The target was a methyltransferase type 11 domain-containing protein.

Target sequence: MPDKLSVLRECHRVMRPGGRIAGYVIHTPAGLGAADEQRARELGPDHVTGAALPEDLTREAGFSHVVREDVTAQFRATVEAMLRAARRWAAELRAEQGDEQYADGCERGEAKLIGIREGLLLRSLVTAIKR

Starting nanobody, numbered sequentially along the chain: EVQLLESGGGLVQPGGSLRLSCAASGRTYSLRGIGWFRQAPGKGREFVATIDIRLGRLYYGDSVKGRFTISRDNSKNTAYLQMNSLRAEDTAVYYCAAGTAGPSSYDLPEKYDYWGQGTQVTVSS

This is the structural model for those sequences.
């Protein structure tokens, strides 16, 4: 599996000096115990847990002017809106992707909302520059 | 790889109770469901109960609903099956099963990738 730091280092290596990156990342808060980390992995996207915060990984990869913005509230709102739309268009979505895929998508959205409510999942916008 | 270890089987009188445990180890974060199937002599595997790991939804087979309760302790990666009001027809080998079974497939054995070795439950006078 590619680790997050290796990916960021490769992005840094290939960018022009003065280049800028920006990215959204779903992650956990710092300092979770083992049980909470396990729960976050169950609720969130694959590989959501890690030892370091996204801004720290970005600095370690060599980027400067690293800024993190907490966008978890916007993330929650987006997931809520996506679930409302999925329920509104359920018949069409089931017809196109099948009942199991439709149900799994709704379940993944519901799991993210649980993770946000329990303080296990965050979303950040991280921006940085290559000098 | 996930390993499942069942425990708690035994001999019990009709009307009695037993609690089965299934401890999961290995790469358990990828599991979607964990539960039990049972197999009586000369019969196929019958769905007993499953818990959906992410949302905690509970599913029961018709023959056990109201008598059996499935639960999970996240901190120990262990699922429990509390079996009350046991009857002779509950006699079977009970298998813990885990996998990626979804809401429309939780009772299908072929949707479970990992299985325990089984624990015998015998309900007899």
């Amino acid at each position: 599996m590619p680790d997050k730091l290796s990916v960021l280092r490769e992005c840094h290596r290939v960018m022009r000096p003065g280049g800028r990156i920006a990215g959204y990342v779903i992650h956990t808060p710092a300092g979770l115990g083992a049980a909470d980390e396990q729960r976050a992995r169950e609720l969130g996207p694959d590989h959501v847990t890690g030892a370091a915060l996204p801004e720290d990984l970005t600095r370690e990869a060599g980027f400067s002017h690293v800024v993190r913005e907490d966008v978890t509230a916007q993330f929650r709102a987006t997931v809520e809106a996506m679930l409302r739309a999925a329920r509104r268009w359920a018949a069409e979505l089931r017809a196109e992707q099948g009942d199991e895929q439709y149900a799994d998508g709704c379940e993944r959205g519901e799991a993210k909302l649980i993770g946000i409510r329990e303080g296990l999942l965050l979303r950040s916008l991280v921006t940085a520059i290559k000098r | 790889e996930v390993q499942l270890l069942e425990s708690g089987g035994g001999l019990v009188q009709p009307g009695g109770s037993l609690r089965l445990s299934c401890a999961a180890s290995g790469r358990t974060y990828s599991l979607r469901g964990i539960g039990w199937f049972r197999q009586a002599p000369g019969k196929g595997r019958e769905f007993v109960a499953t818990i959906d790991i992410r949302l905690g939804r509970l599913y029961y087979g018709d023959s056990v609903k109201g008598r059996f309760t499935i639960s999970r302790d996240n901190s120990k990666n262990t699922a429990y099956l509390q079996m009350n009001s046991l009857r002779a027809e509950d006699t079977a080998v009970y298998y813990c099963a885990a996998g990626t079974a979804g809401p429309s497939s939780y009772d299908l054995p072929e949707k479970y990738d990992y299985w325990g070795q089984g624990t015998q439950v015998t309900v007899s006078s």

Every structure and outcome below reflects how a prediction model saw the interface, and none was measured in a lab.

## Design 1: R54T and R57K

Both mutations were in the binder's CDR2. R54 had a salt bridge to target D104, a backbone hydrogen bond to R39, and packing against E107, A111 and the like-charged R108. Binder R57 paired with target E110. The design ranked lower than the starting nanobody, which remained the reference. It could not be placed reliably, perhaps because threonine was too short to cover the surface R54 had reached.

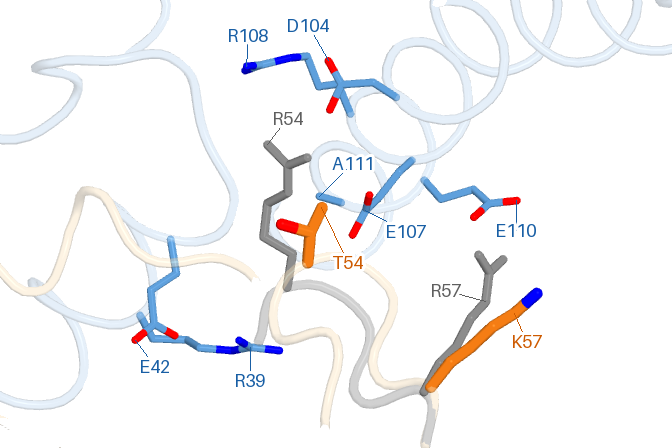
R54T and R57K overlaid on the reference pose, with old side chains gray, new ones orange, and target R39, E42, D104, E107, R108, E110 and A111 blue. Dashes in these pictures mark polar contacts in a single prediction; some don't hold up in repeat predictions, and the text doesn't count them.

## Design 2: I53A and R57K

Binder I53 rested against target E42 and made a backbone hydrogen bond to R39, while R57 bridged to target E110. Changing both was computed to be unfavorable. No dependable binding mode emerged, and alanine may have left too little side chain against E42.

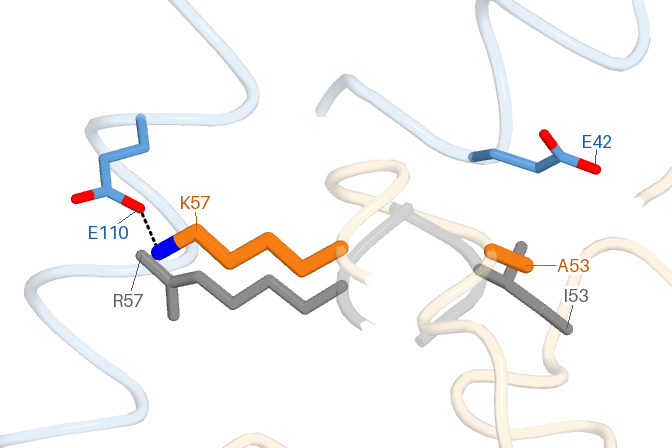
I53A and R57K with target E42 and E110.

## Design 3: Y29L and L55V

Y29 in CDR1 lay against target R41, and L55 in CDR2 against target E107, E110 and A111. This pair ranked lower, with its placement uncertain. Both replacements were smaller, so lost packing at either site was a plausible cause.

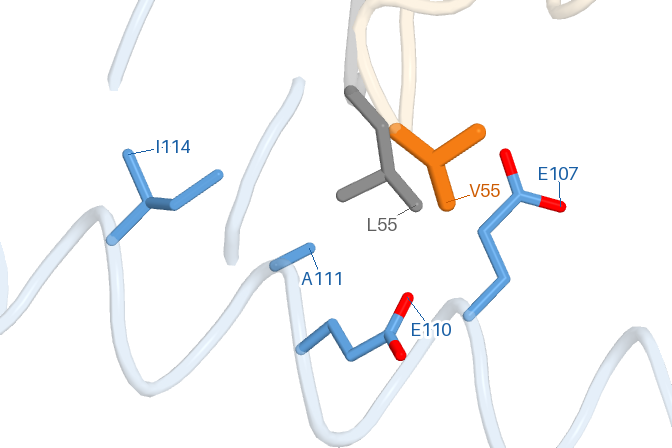
L55V overlaid on the reference pose, beside target E107, E110, A111 and I114.

## Design 4: T28K and R32L

In CDR1, T28 hydrogen-bonded to target Q38, and R32 sat near the similarly charged target R108. The result ranked below the reference and lacked a convincing pose. Any relief from removing the repulsion may have been outweighed by disturbing the hydrogen bond or the loop's shape.

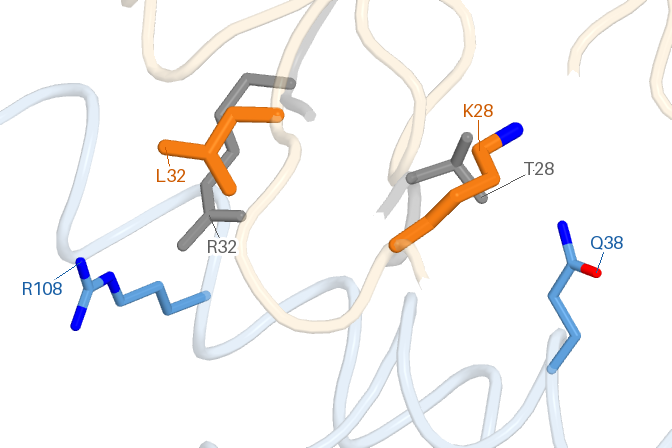
T28K and R32L with target Q38 and R108.

## Design 5: I34V and D52R

I34 in CDR1 had no consistent contact with the target, whereas D52 in CDR2 held a negative charge near target E107. The combination was computed to be strongly favorable and became the reference.

R52 formed a salt bridge with E107, while V34 still had no regular partner. In CDR3, G102 and S104 gained backbone hydrogen bonds to target E100, and P103 gained packing against target D104. Turning repulsion into attraction was a natural explanation, although an internal effect of I34V could not be separated out.

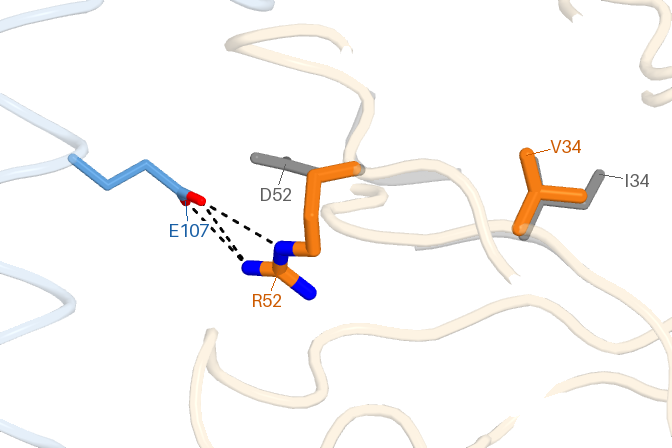
D52R and I34V with target E107.

## Design 6: T28V and L55R

Binder T28 supplied the hydrogen bond to target Q38, and L55 covered target E107, E110 and A111. The design ranked far lower than the new reference, and its orientation was unresolved. Valine lacked threonine's hydroxyl, and arginine may have fitted poorly against A111 despite the neighboring acids.

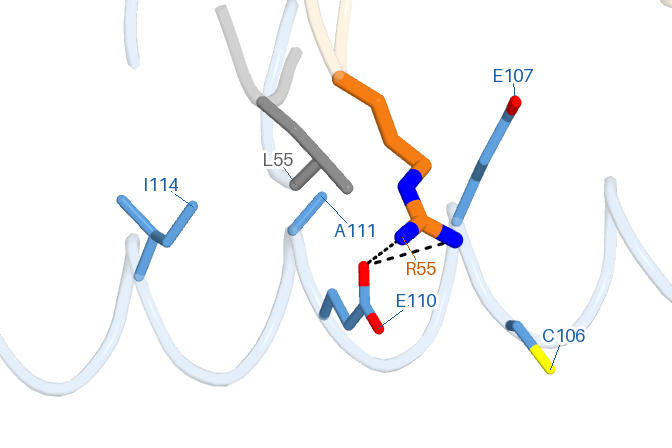
L55R among target C106, E107, E110, A111 and I114.

## Design 7: L55M and G102A

These mutations replaced the binder leucine lying on target E107, E110 and A111, and the CDR3 glycine whose backbone bonded to target E100. Together they were computed to be very unfavorable, leaving no trustworthy pose. Methionine might have missed leucine's branched fit, or alanine might have restricted the loop's backbone.

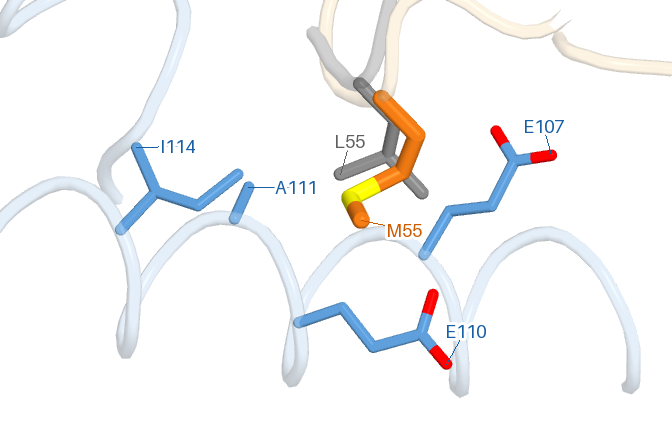
L55M beside target E107, E110, A111 and I114.

## Design 8: T28W and R52H

In the reference, binder T28 bonded to target Q38 and binder R52 paired with target E107. The variant ranked much lower and could not be positioned with confidence. Histidine, shorter and mostly neutral, probably could not maintain the salt bridge, and tryptophan's bulk may have added trouble.

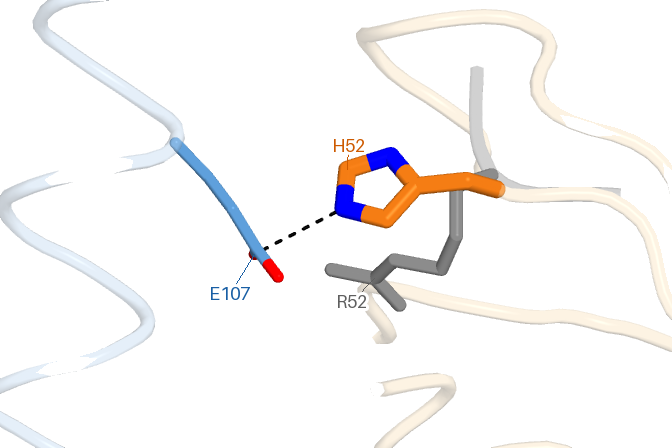
R52H next to target E107.

## Design 9: G102T and S104R

Both CDR3 residues made backbone hydrogen bonds to target E100, and S104 also leaned against it. Replacing them was computed to be highly unfavorable. With no reliable complex to inspect, one guess was that branched threonine or long arginine disrupted the loop's approach to E100.

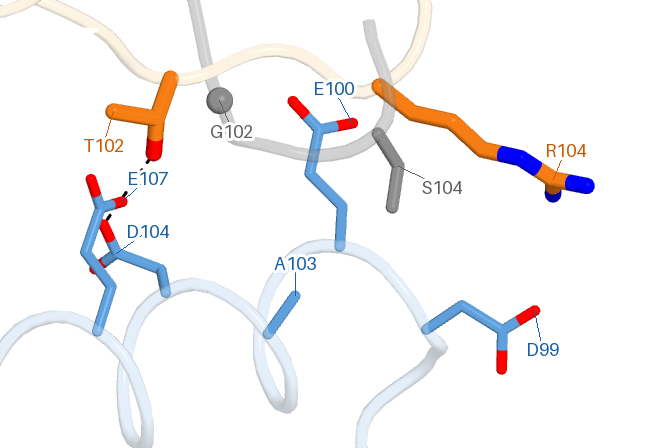
G102T and S104R with target D99, E100, A103, D104 and E107.

## Design 10: R57K and P103R

Binder R57 bridged to target E110, and P103 in CDR3 nestled against target A103, D104 and E107. This design ranked lower.

K57 kept no persistent contact, R103 only grazed target E100 and A103, and binder S104 and S105 lost their backbone hydrogen bonds to E100. Proline's rigid ring may have been holding that stretch of the loop in position.

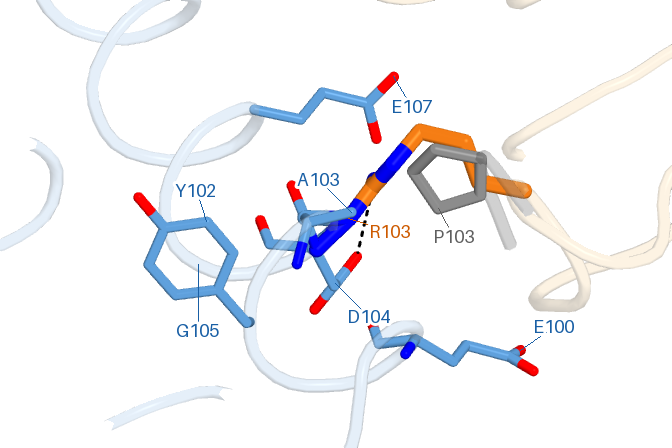
P103R with target E100, Y102, A103, D104, G105 and E107.

## Design 11: S104L and D113N

Within CDR3, S104 touched target E100 and bonded to it through the backbone, while D113 had no regular target partner. The pair was computed to be favorable and was carried forward as the reference.

L104 kept the backbone bond and spread across target D99, E100 and A103. Binder S105 gained a hydrogen bond to E100 as G102 lost its own, and binder R54 gained packing against target R108. Leucine's broader nonpolar surface plausibly helped, though N113, still without steady contact, could have contributed indirectly.

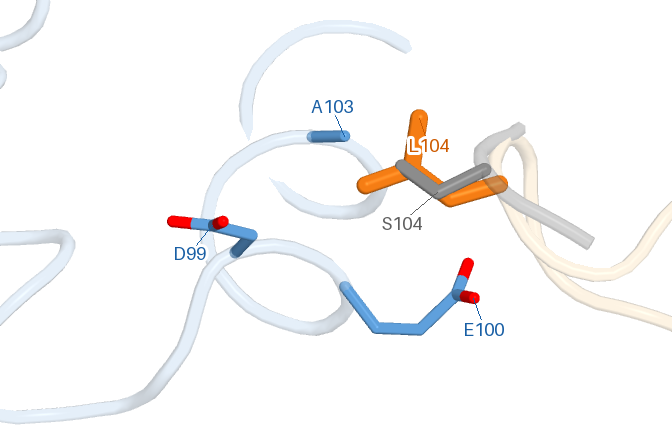
S104L with target D99, E100 and A103.

## Design 12: R57K and L108R

Binder R57 still paired with target E110, and L108 in CDR3 made no lasting target contact. The design ranked higher and took over as the reference.

Neither new side chain engaged the target consistently, so the contacts did not explain the gain. The E110 salt bridge was apparently dispensable here, hinting that the mutations previously paired with R57K had caused those setbacks.

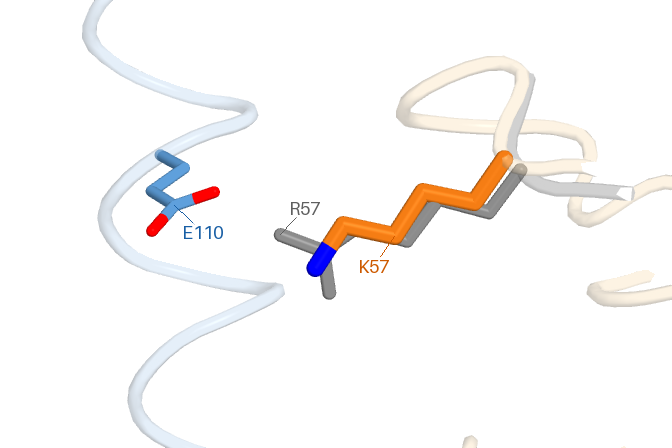
R57K with target E110.

## Design 13: S30E and T100Q

Neither S30 in CDR1 nor T100 in CDR3 had a stable partner on the target. The variant ranked about level with the reference and was not kept. The new residues found no partners either, consistent with tolerant positions outside the interface.

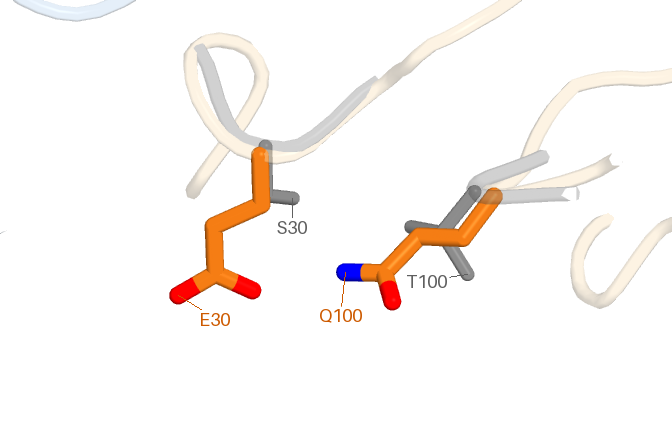
S30E and T100Q, with no target residue near enough to show.

## Design 14: S30E and D107G

Like binder S30, D107 in CDR3 had no sustained contact with the target. This combination ranked far lower and gave no credible pose. Because S30E had been tolerated alongside T100Q, suspicion fell on D107G. Direct contacts offered no explanation, but glycine may have loosened CDR3.

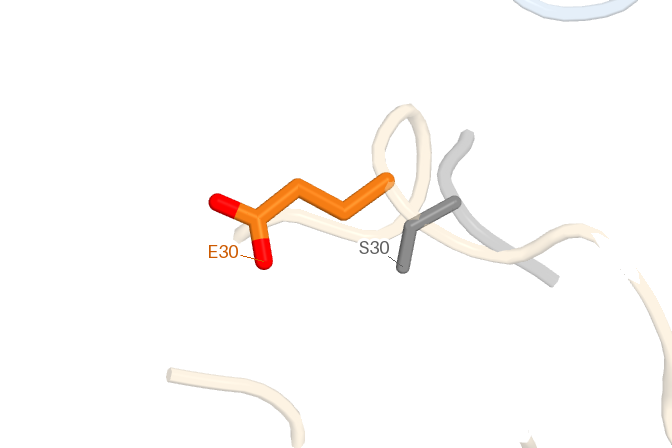
S30E, with no target residue within drawing range.

## Design 15: R32N and L58T

Binder R32 sat near the positive charge of target R108, and L58 in CDR2 had no steady target contact. The ranking was essentially unchanged, so the reference stayed. N32 just brushed target R108, T58 remained unengaged, and binder R54 lost its packing against target E107. Reduced repulsion and lost packing may have offset each other.

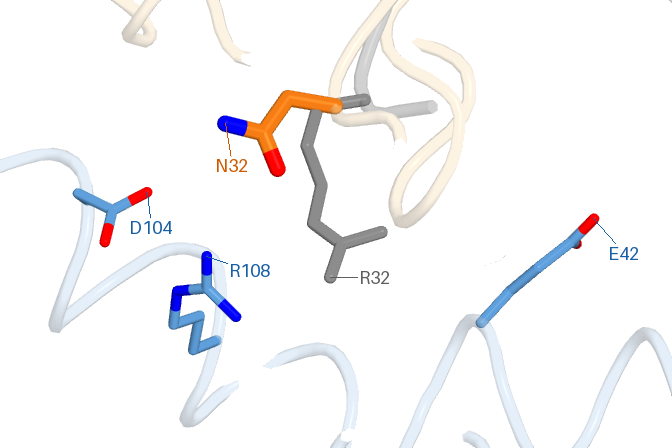
R32N with target E42, D104 and R108.

## Design 16: L55N and L104Y

Binder L55 lay against target E107, E110 and A111, while L104 covered target D99, E100 and A103 and made a backbone bond to E100. Exchanging both leucines was computed to be unfavorable.

N55 traded its packing for a hydrogen bond to E110, whereas Y104 retained leucine's contacts. Binder G102 regained its backbone bond to target E100, and S105 lost a hydrogen bond there. The missing nonpolar surface at position 55 seemed the likelier cause, though tyrosine could have contributed.

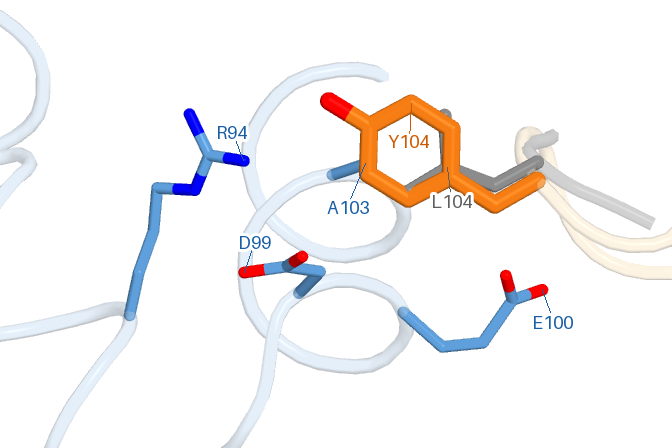
L104Y with target R94, D99, E100 and A103.

## Overall result

Design 12 was the best, carrying I34V, D52R, R57K, S104L, L108R and D113N. It ranked far higher than the starting nanobody, and its interface was predicted with moderate confidence.

Final sequence: EVQLLESGGGLVQPGGSLRLSCAASGRTYSLRGVGWFRQAPGKGREFVATIRIRLGKLYYGDSVKGRFTISRDNSKNTAYLQMNSLRAEDTAVYYCAAGTAGPLSYDRPEKYNYWGQGTQVTVSS

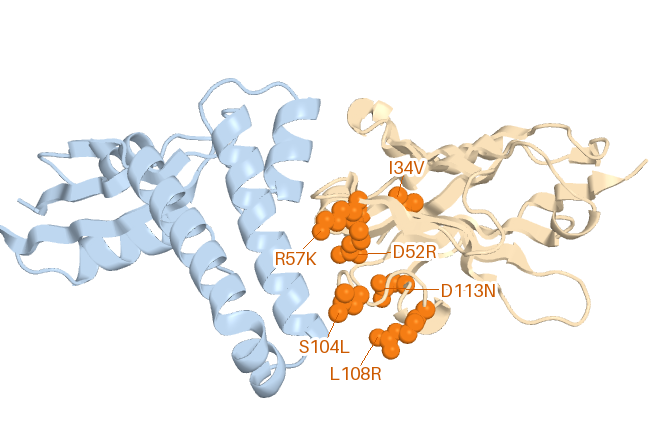
The final complex, with the target pale blue, the binder pale orange, and side chains that differ from the start as orange spheres.

Against this largely acidic, helical site, the predictions favored arginine at binder position 52, opposite target E107, and leucines at 55 and 104 lying against target A111 and A103, respectively. They also favored keeping binder R54, which paired with E107 in the final model, and a compact, rigid P103 beside the backbone bonds from L104 and S105 to target E100. Along target Q38 to E42, the best design retained a hydrogen bond from binder T28, packing from Y29 and I53, and a salt bridge from framework R72.

Mutations came in pairs, so lessons about single positions remained inferences. Still, the predictions argued against shortening binder residues 52 to 54, replacing T28, L55 or G102, or putting glycine at 107. Positive charge appeared to need careful placement: designs with arginine at binder 55, 103 or 104 all ranked lower despite nearby acids, and at those positions the predictions favored close nonpolar packing.